A phenylalanine on a strand of the target, touched by three consecutive residues of one antibody loop, is the landmark of this site. Nearby, a helix offers small and greasy side chains alongside charged ones. The target is a DUF6894 family protein from Microvirga massiliensis, and the binder is an antibody Fv.

Target sequence: MARFYFHLVGAHDVIPDKDGLEVGSLAETLAEVLKAIEELRRDNPSTSTEWRGWRLDVADQSGAVAFSINLDRFLQ

Starting design: VH: QVQLQQSGAEVKKPGESLKISCEASGYTFTSYWIGWVRQMPGKGLEWMGIIYPGDGDTRYSPPFQGQVTITADRSITTAYLEWSSLKASDTAMYYCARGFYSNPLTFFSPWGQGTLVTVSS VL: DIQMTQSPDSLAVSLGERATINCESSQTLLSPYVNLNSLAWYQQKPGQPPKLLISWTSLRDSGVPDRFSGSGSGTSFTLTISSLQAEDVAVYYCQQARSEPLTFGQGTRLEIK

Backbone model:
């Protein structure tokens, strides 16, 4: 288990995740996050324009980014 | 715990129809893609196609398009693979497997135990 | 279609030694959605279904021993077993999920020397 932080990053804004989440598996977490994003877009089509230029950075306690998800790209 | 339980082995003759099943448990059936993978005797893995039980969206690999039908029954959380007319070349092990994502570009875990289909005259 | 080619077709490695299996794709596997390559590795032991080992090139699935690691980028990928154990005798497959149709490598048979 390790704590990871899920920051929303835009062109001019950062919405930091102050609390983080204990993660046992990055593979499972990435699968869950991608699934949640796709479901939200399916349910709310306007999110595709609202999220232009935004990404989700998944960082460890040191601030190192493990991976990033482009929120302005559609999952098929 | 997530499980996929497949129907038992089948011995069939060319020209017969067949429908094999993959019963899912331990998760929300309508929220994950289910794929079918063929493994011919002594050969590797071939992706046949995939279904999203939530809306019935179904995708096939080109060699299997029109050759098999993939369906799902949400009321009993079961996916199916069906042939209307089996050929001897359909002799293989068939696996169902659960996708990770809400889109068909996915990896698979867990896998069913497999269903051996033998087609011979 | 993205073709996946593994090498070697088979290999024999002594217990405790390093095994290396390569997978090459005919096109880039870099995801447009996440800054990772859409490549998985599976293990299939005799008489068993495939088991997911690694997703996104390098992310070990839950319960997979540390001796399994994945690396690579673009079109060239590697599965490494740092210290081969008897239970690692299997056929290993890579699989791309960058585009439809989803495709597997032809498999690499790993045996104890």
């Amino acid at each position: 288990m390790a704590r990871f932080y899920f920051h929303l990053v835009g062109a001019h804004d950062v919405i930091p995740d102050k609390d983080g989440l204990e993660v046992g598996s990055l593979a499972e977490t990435l699968a869950e996050v991608l699934k949640a994003i796709e479901e939200l877009r399916r349910d709310n089509p306007s999110t595709s324009t609202e999220w232009r230029g935004w990404r989700l950075d998944v960082a460890d306690q040191s601030g190192a980014v493990a991976f990033s998800i482009n929120l302005d790209r559609f999952l098929q | 715990q997530v499980q996929l339980q497949q129907s038992g082995a089948e011995v069939k003759k060319p020209g017969e129809s067949l429908k094999i099943s993959c019963e899912a448990s331990g998760y929300t059936f309508t929220s994950y893609w289910i794929g079918w993978v063929r493994q011919m005797p002594g050969k590797g893995l071939e992706w046949m196609g995939i279904i999203y039980p939530g809306d019935g969206d179904t995708r096939y690999s080109p060699p299997f398009q029109g050759q098999v039908t993939i369906t799902a029954d949400r009321s009993i959380t079961t996916a199916y693979l069906e042939w209307s007319s089996l050929k001897a070349s359909d002799t293989a092990m068939y696996y169902c497997a659960r996708g990770f994502y809400s889109n068909p570009l996915t990896f698979f875990s867990p896998w069913g135990q497999g269903t051996l289909v033998t087609v011979s005259s | 279609d993205i073709q996946m080619t593994q090498s070697p077709d088979s290999l024999a490695v002594s217990l405790g030694e390093r095994a290396t299996i390569n997978c090459e794709s005919s096109q880039t596997l870099l995801s447009p959605y996440v800054n990772l390559n859409s490549l998985a590795w599976y293990q299939q032991k005799p008489g068993q279904p495939p088991k997911l080992l690694i997703s996104w090139t390098s992310l070990r699935d839950s319960g997979v021993p540390d001796r399994f690691s994945g690396s690579g980028s673009g079109t060239s990928f590697t599965l490494t077993i740092s210290s081969l154990q008897a239970e690692d005798v299997a056929v290993y497959y890579c699989q791309q999920a960058r585009s439809e149709p989803l495709t597997f490598g032809q498999g690499t048979r790993l045996e104890i020397k």

All structures and outcomes here are computed, and none has been tested by experiment. H: and L: mark the binder's heavy and light chains, each numbered sequentially; residues without a prefix belong to the target.

## Mutant 1

H:Ser31 has a backbone hydrogen bond with Lys35, while L:Tyr33 pairs backbones with Asn70 and rests against Arg73 and Phe74. What follows from H:Ser31 to Arg plus L:Tyr33 to Asp?

Prediction: The pair is predicted to destabilize the complex greatly, leaving no reliable pose. Arginine may repel Lys35, and aspartate probably cannot replace the ring's packing.

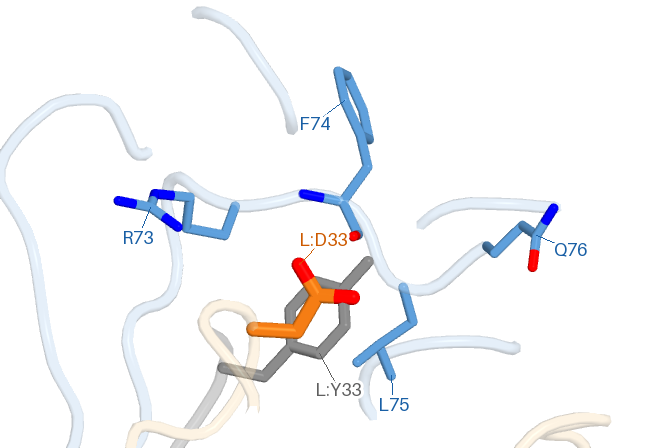
L:Tyr33 to Asp overlaid on the earlier pose near Arg73 and Phe74, with the old side chain gray, the new orange and target residues blue. In every panel, a dashed line is a polar contact in that particular model; some don't hold up in repeat predictions, and the text doesn't count them.

## Mutant 2

L:Val34 sits against Phe67 and Ile69. How does L:Val34 to Tyr fare with H:Ser31 to Gly, beside Lys35?

Prediction: Strong destabilization is expected, with no dependable placement. Tyrosine may crowd the strand, or glycine may loosen its loop.

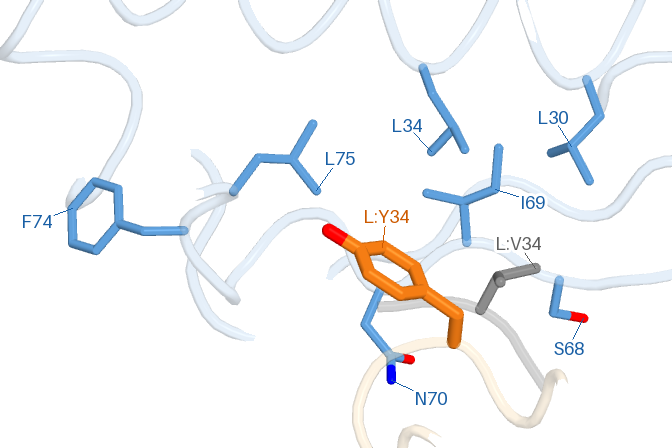
L:Val34 to Tyr overlaid on the earlier pose near Leu30, Leu34 and Ile69.

## Mutant 3

Neither L:Asn37 nor L:Asp61 touches the target steadily. What do L:Asn37 to Asp and L:Asp61 to His do?

Prediction: They are predicted to stabilize the complex, and both enter the working design. L:His61 now meets Ala27, and neighboring L:Ser62 gains a backbone hydrogen bond with Glu28; L:Asp37 has no steady partner. Removing a negative charge near Glu28 may let the loop settle, though neither edit is tested alone.

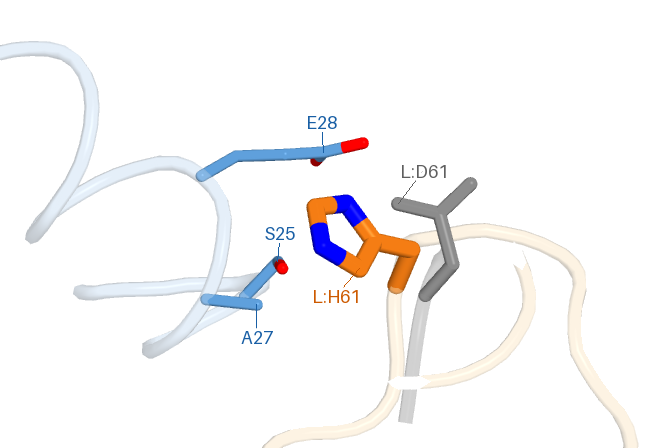
L:Asp61 to His with Ser25, Ala27 and Glu28.

## Mutant 4

H:Tyr32 leans on Lys35, and H:Tyr101 covers Ala31 and Leu34. What comes of H:Tyr32 to His with H:Tyr101 to His?

Prediction: The modelled complex is far less stable, and its pose is uncertain. Two smaller, polar rings may cover the helix too poorly.

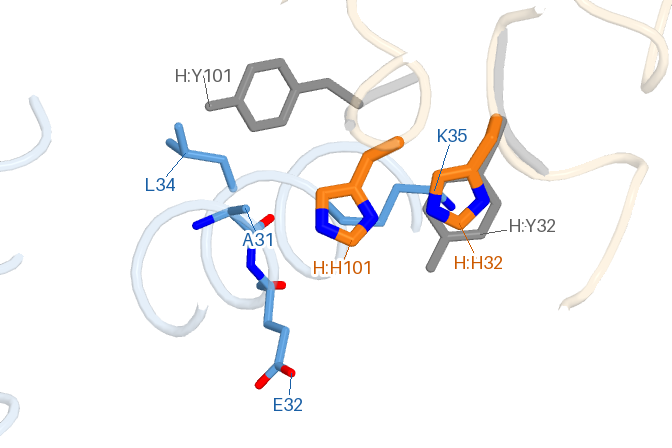
H:Tyr32 to His and H:Tyr101 to His overlaid on the earlier pose near Ala31, Leu34 and Lys35.

## Mutant 5

H:Phe100 lies against Ala31, and H:Ser31 bonds with Lys35. How do H:Phe100 to Met and H:Ser31 to Asn compare?

Prediction: Computed stability hardly changes, so the working design stays. H:Asn31 keeps the backbone bond, while H:Met100 only grazes Ala31 and Lys35. L:Val34 and L:Trp56 lose contact with Leu34. The ring of H:Phe100 appears dispensable.

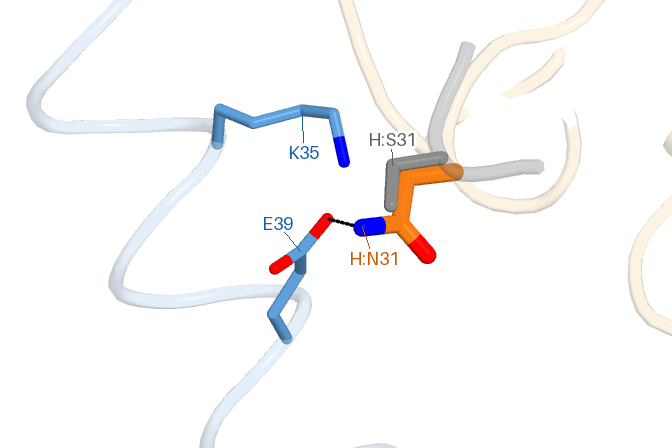
H:Ser31 to Asn with Lys35 and Glu39.

## Mutant 6

L:Asn35 lies along Phe67 and Ser68, bonding to the Ser68 backbone through both its backbone and side chain. Framework residue L:Ser55 brushes Ala27. What about L:Asn35 to Leu plus L:Ser55 to Thr?

Prediction: These edits are predicted to destabilize the complex severely, and no clear pose emerges. Leucine cannot make the side-chain hydrogen bond, a plausible cause.

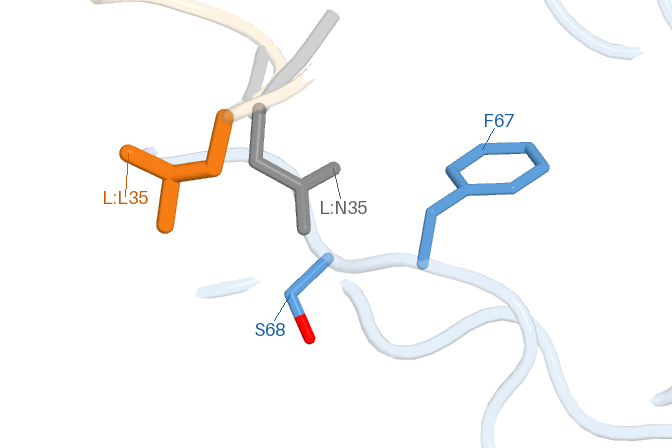
L:Asn35 to Leu with Phe67 and Ser68.

## Mutant 7

L:Tyr33 contacts Asn70, Arg73 and Phe74, and L:Ser62 hydrogen-bonds with Glu28. Where do L:Tyr33 to Lys and L:Ser62 to Pro lead?

Prediction: Predicted stability drops sharply, and the new contacts cannot be trusted. Lysine removes the aromatic face, while proline lacks both a hydroxyl and a backbone NH. Either loss could be responsible.

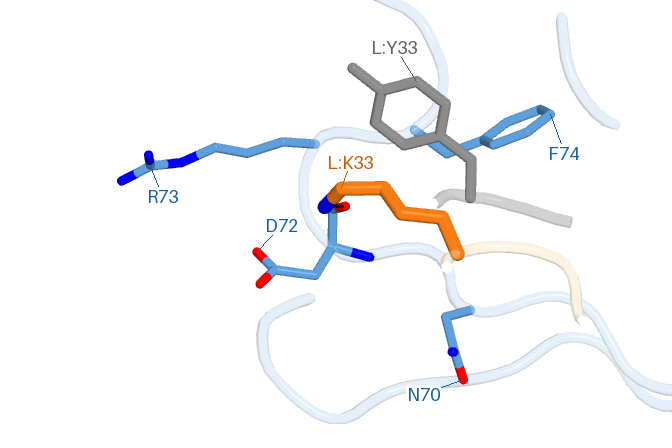
L:Tyr33 to Lys with Asn70, Arg73 and Phe74.

## Mutant 8

Two binder serines bond with Lys35 and Glu28, respectively. What happens with H:Ser31 to His and L:Ser62 to Met?

Prediction: A large destabilization is computed, without a settled pose. Methionine offers Glu28 no hydroxyl, and histidine may fit poorly beside Lys35.

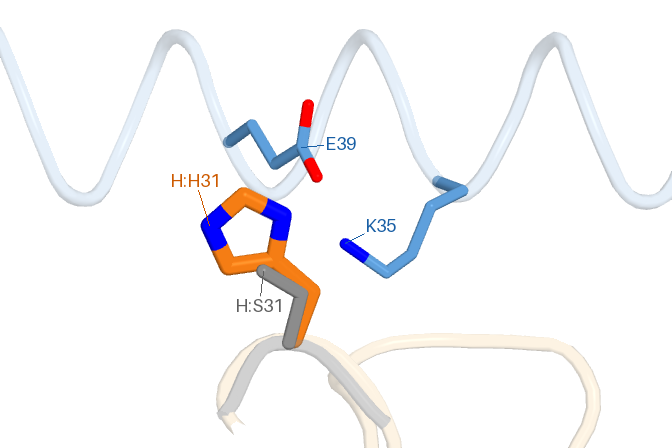
H:Ser31 to His overlaid on the earlier pose near Lys35 and Glu39.

## Mutant 9

L:Leu36 touches Phe67, and L:Tyr33 rests on Arg73 and Phe74. How do L:Leu36 to Met and L:Tyr33 to Gln fare?

Prediction: Together they are predicted to destabilize the complex greatly, leaving its arrangement unclear. Flexible side chains may pack less snugly on the two phenylalanines.

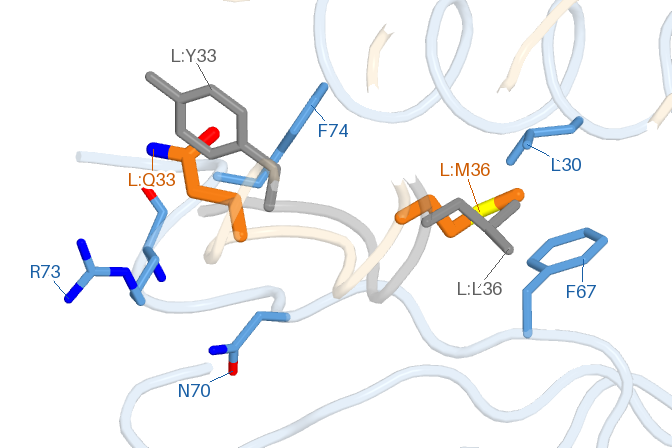
L:Tyr33 to Gln and L:Leu36 to Met overlaid on the earlier pose near Phe67, Arg73 and Phe74.

## Mutant 10

H:Ser31 bonds with Lys35, and H:Tyr101 spans Ala31 and Leu34. What results from H:Ser31 to Asp with H:Tyr101 to Glu?

Prediction: Modelled stability stays about level, and neither edit is kept. H:Asp31 forms a salt bridge with Lys35, and H:Glu101 retains Ala31 but not Leu34. H:Phe100 gains Ala27 and Glu28, H:Ser102 shifts from Glu38 to Lys35, and L:Trp56 leaves Leu34. The gains may offset the lost packing.

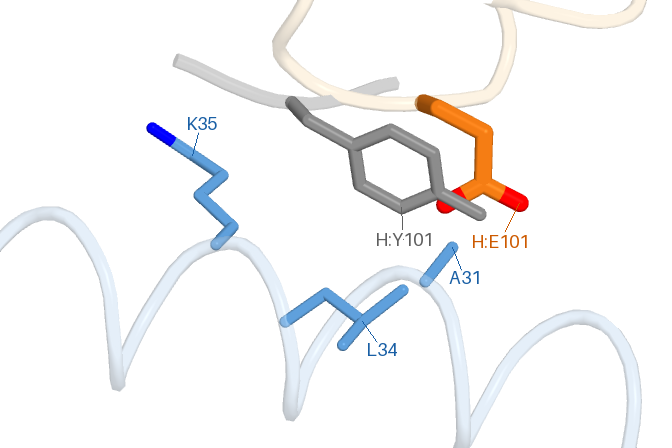
H:Tyr101 to Glu with Ala31, Leu34 and Lys35.

## Mutant 11

L:Asn35 holds the Ser68 backbone. What does L:Asn35 to Asp do alongside H:Ser31 to Arg, at the Lys35 contact?

Prediction: The complex is expected to be much less stable, with no convincing pose. Aspartate cannot donate a side-chain hydrogen bond as asparagine can, and arginine may repel Lys35.

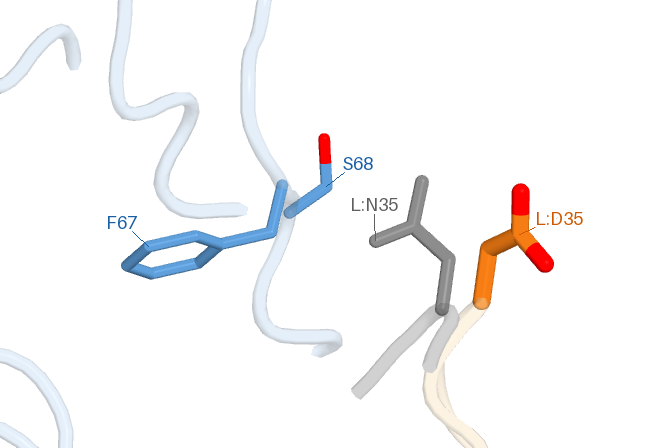
L:Asn35 to Asp overlaid on the earlier pose near Phe67 and Ser68.

## Mutant 12

H:Ser102 touches Glu38, while L:Tyr33 meets Asn70, Arg73 and Phe74. What follows from H:Ser102 to Glu plus L:Tyr33 to Arg?

Prediction: The pair is predicted to destabilize the complex. H:Glu102 forms salt bridges with Lys35 and Arg42 but lies against Glu38 and close to the like charge of Glu39. L:Arg33 bridges to Glu38 and keeps Asn70 and Phe74, losing Arg73. Repulsion and the cost of burying charges may outweigh the bridges.

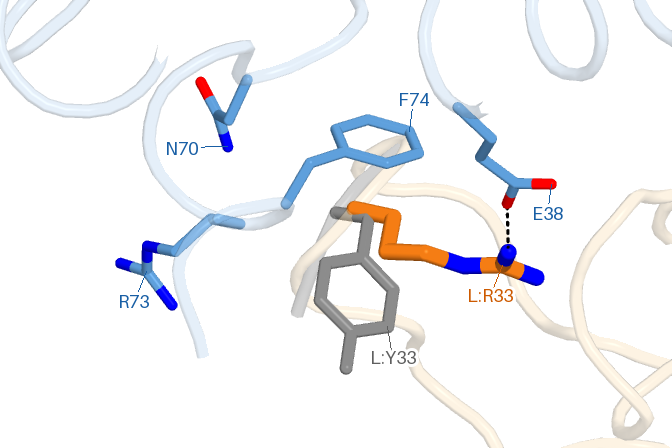
L:Tyr33 to Arg with Glu38, Asn70, Arg73 and Phe74.

## Mutant 13

H:Ser31 bonds with Lys35, and L:Ser55 just reaches Ala27. How do H:Ser31 to Ile and L:Ser55 to Trp compare?

Prediction: Severe destabilization is predicted, and the placement is unresolved. Tryptophan may overfill the framework position, or branched isoleucine may disturb the heavy-chain loop.

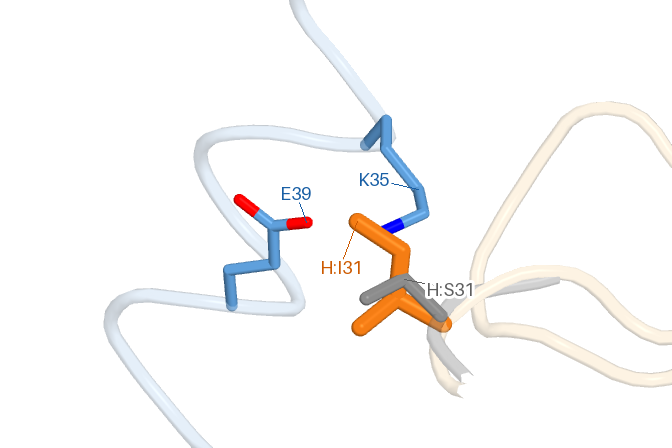
H:Ser31 to Ile overlaid on the earlier pose near Lys35 and Glu39.

## Mutant 14

H:Tyr101 covers Ala31 and Leu34, and L:Leu59 nestles against Leu26 and Ala27. What about H:Tyr101 to Phe with L:Leu59 to His?

Prediction: Computed stability falls steeply, with no trustworthy pose. Histidine may suit the greasy patch poorly. Since mutant 10 tolerates losing H:Tyr101, the light-chain edit seems the likelier cause.

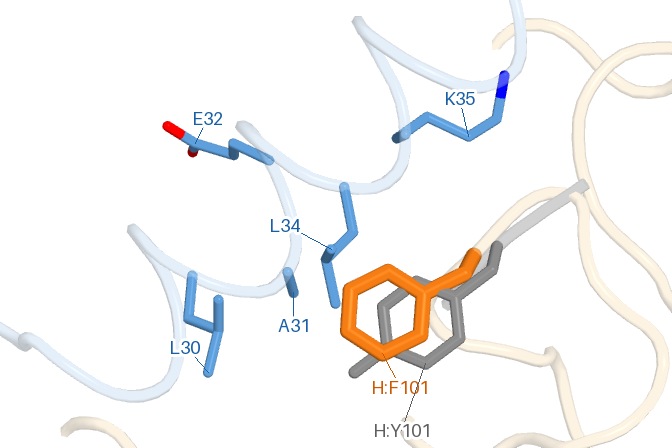
H:Tyr101 to Phe overlaid on the earlier pose near Ala31, Leu34 and Lys35.

## Mutant 15

H:Phe100 rests on Ala31, and L:Leu30 has no steady target partner. What comes of H:Phe100 to Leu plus L:Leu30 to Glu?

Prediction: They are predicted to stabilize the complex greatly, and both join the working design. H:Leu100 only skims Ala31 and Lys35, and L:Glu30 makes no lasting target contact. These contacts do not explain the gain, and neither edit can take sole credit.

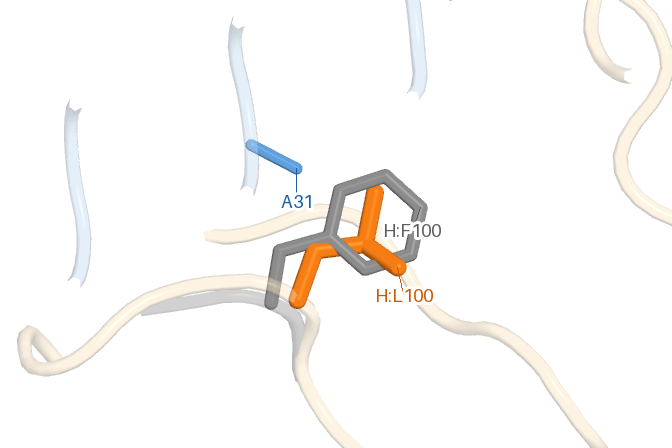
H:Phe100 to Leu with Ala31.

## What the target wants

Mutant 15 is the best design overall, with a complex predicted to be far more stable than the starting one, though its modelled interface is only moderately certain. It carries H:Phe100 to Leu, L:Leu30 to Glu, L:Asn37 to Asp and L:Asp61 to His.

Final design: VH: QVQLQQSGAEVKKPGESLKISCEASGYTFTSYWIGWVRQMPGKGLEWMGIIYPGDGDTRYSPPFQGQVTITADRSITTAYLEWSSLKASDTAMYYCARGLYSNPLTFFSPWGQGTLVTVSS VL: DIQMTQSPDSLAVSLGERATINCESSQTLESPYVNLDSLAWYQQKPGQPPKLLISWTSLRHSGVPDRFSGSGSGTSFTLTISSLQAEDVAVYYCQQARSEPLTFGQGTRLEIK

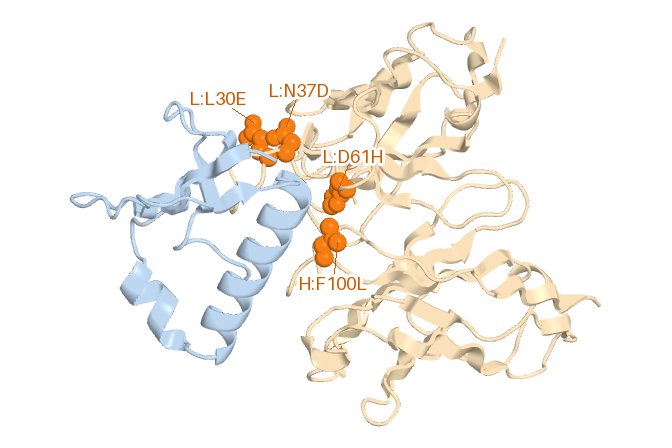
The final complex, with the target pale blue, the binder pale orange and side chains that differ from the start as orange spheres.

Because the edits come in pairs, preferences at single positions are inferences. Along the strand and the loop beyond it, the predictions favor aromatic L:Tyr33 against Arg73, Phe74 and Leu75, the amide of L:Asn35 at Ser68, and backbone pairing with Ser68 and Asn70. They also favor aliphatic side chains on the greasy surface: L:Val34 on Leu30 and Leu34, L:Leu36 on Phe67, and L:Leu59 on Leu26, Ala27 and Phe67.

Along the helix, they favor L:His61 at Ala27 and the hydroxyl of L:Ser62 at Glu28. H:Tyr32 and H:Tyr101 cover Lys35, Ala31 and Leu34, while H:Leu100 shows that its position needs no ring. At H:Ser31, a small polar or acidic residue suits Lys35.

The predictions weigh against bulky or positive replacements for H:Ser31, enlarging L:Val34 or L:Ser55, giving up the hydrogen bonds to Ser68 and Glu28, and trading the packing of L:Tyr33 for charge.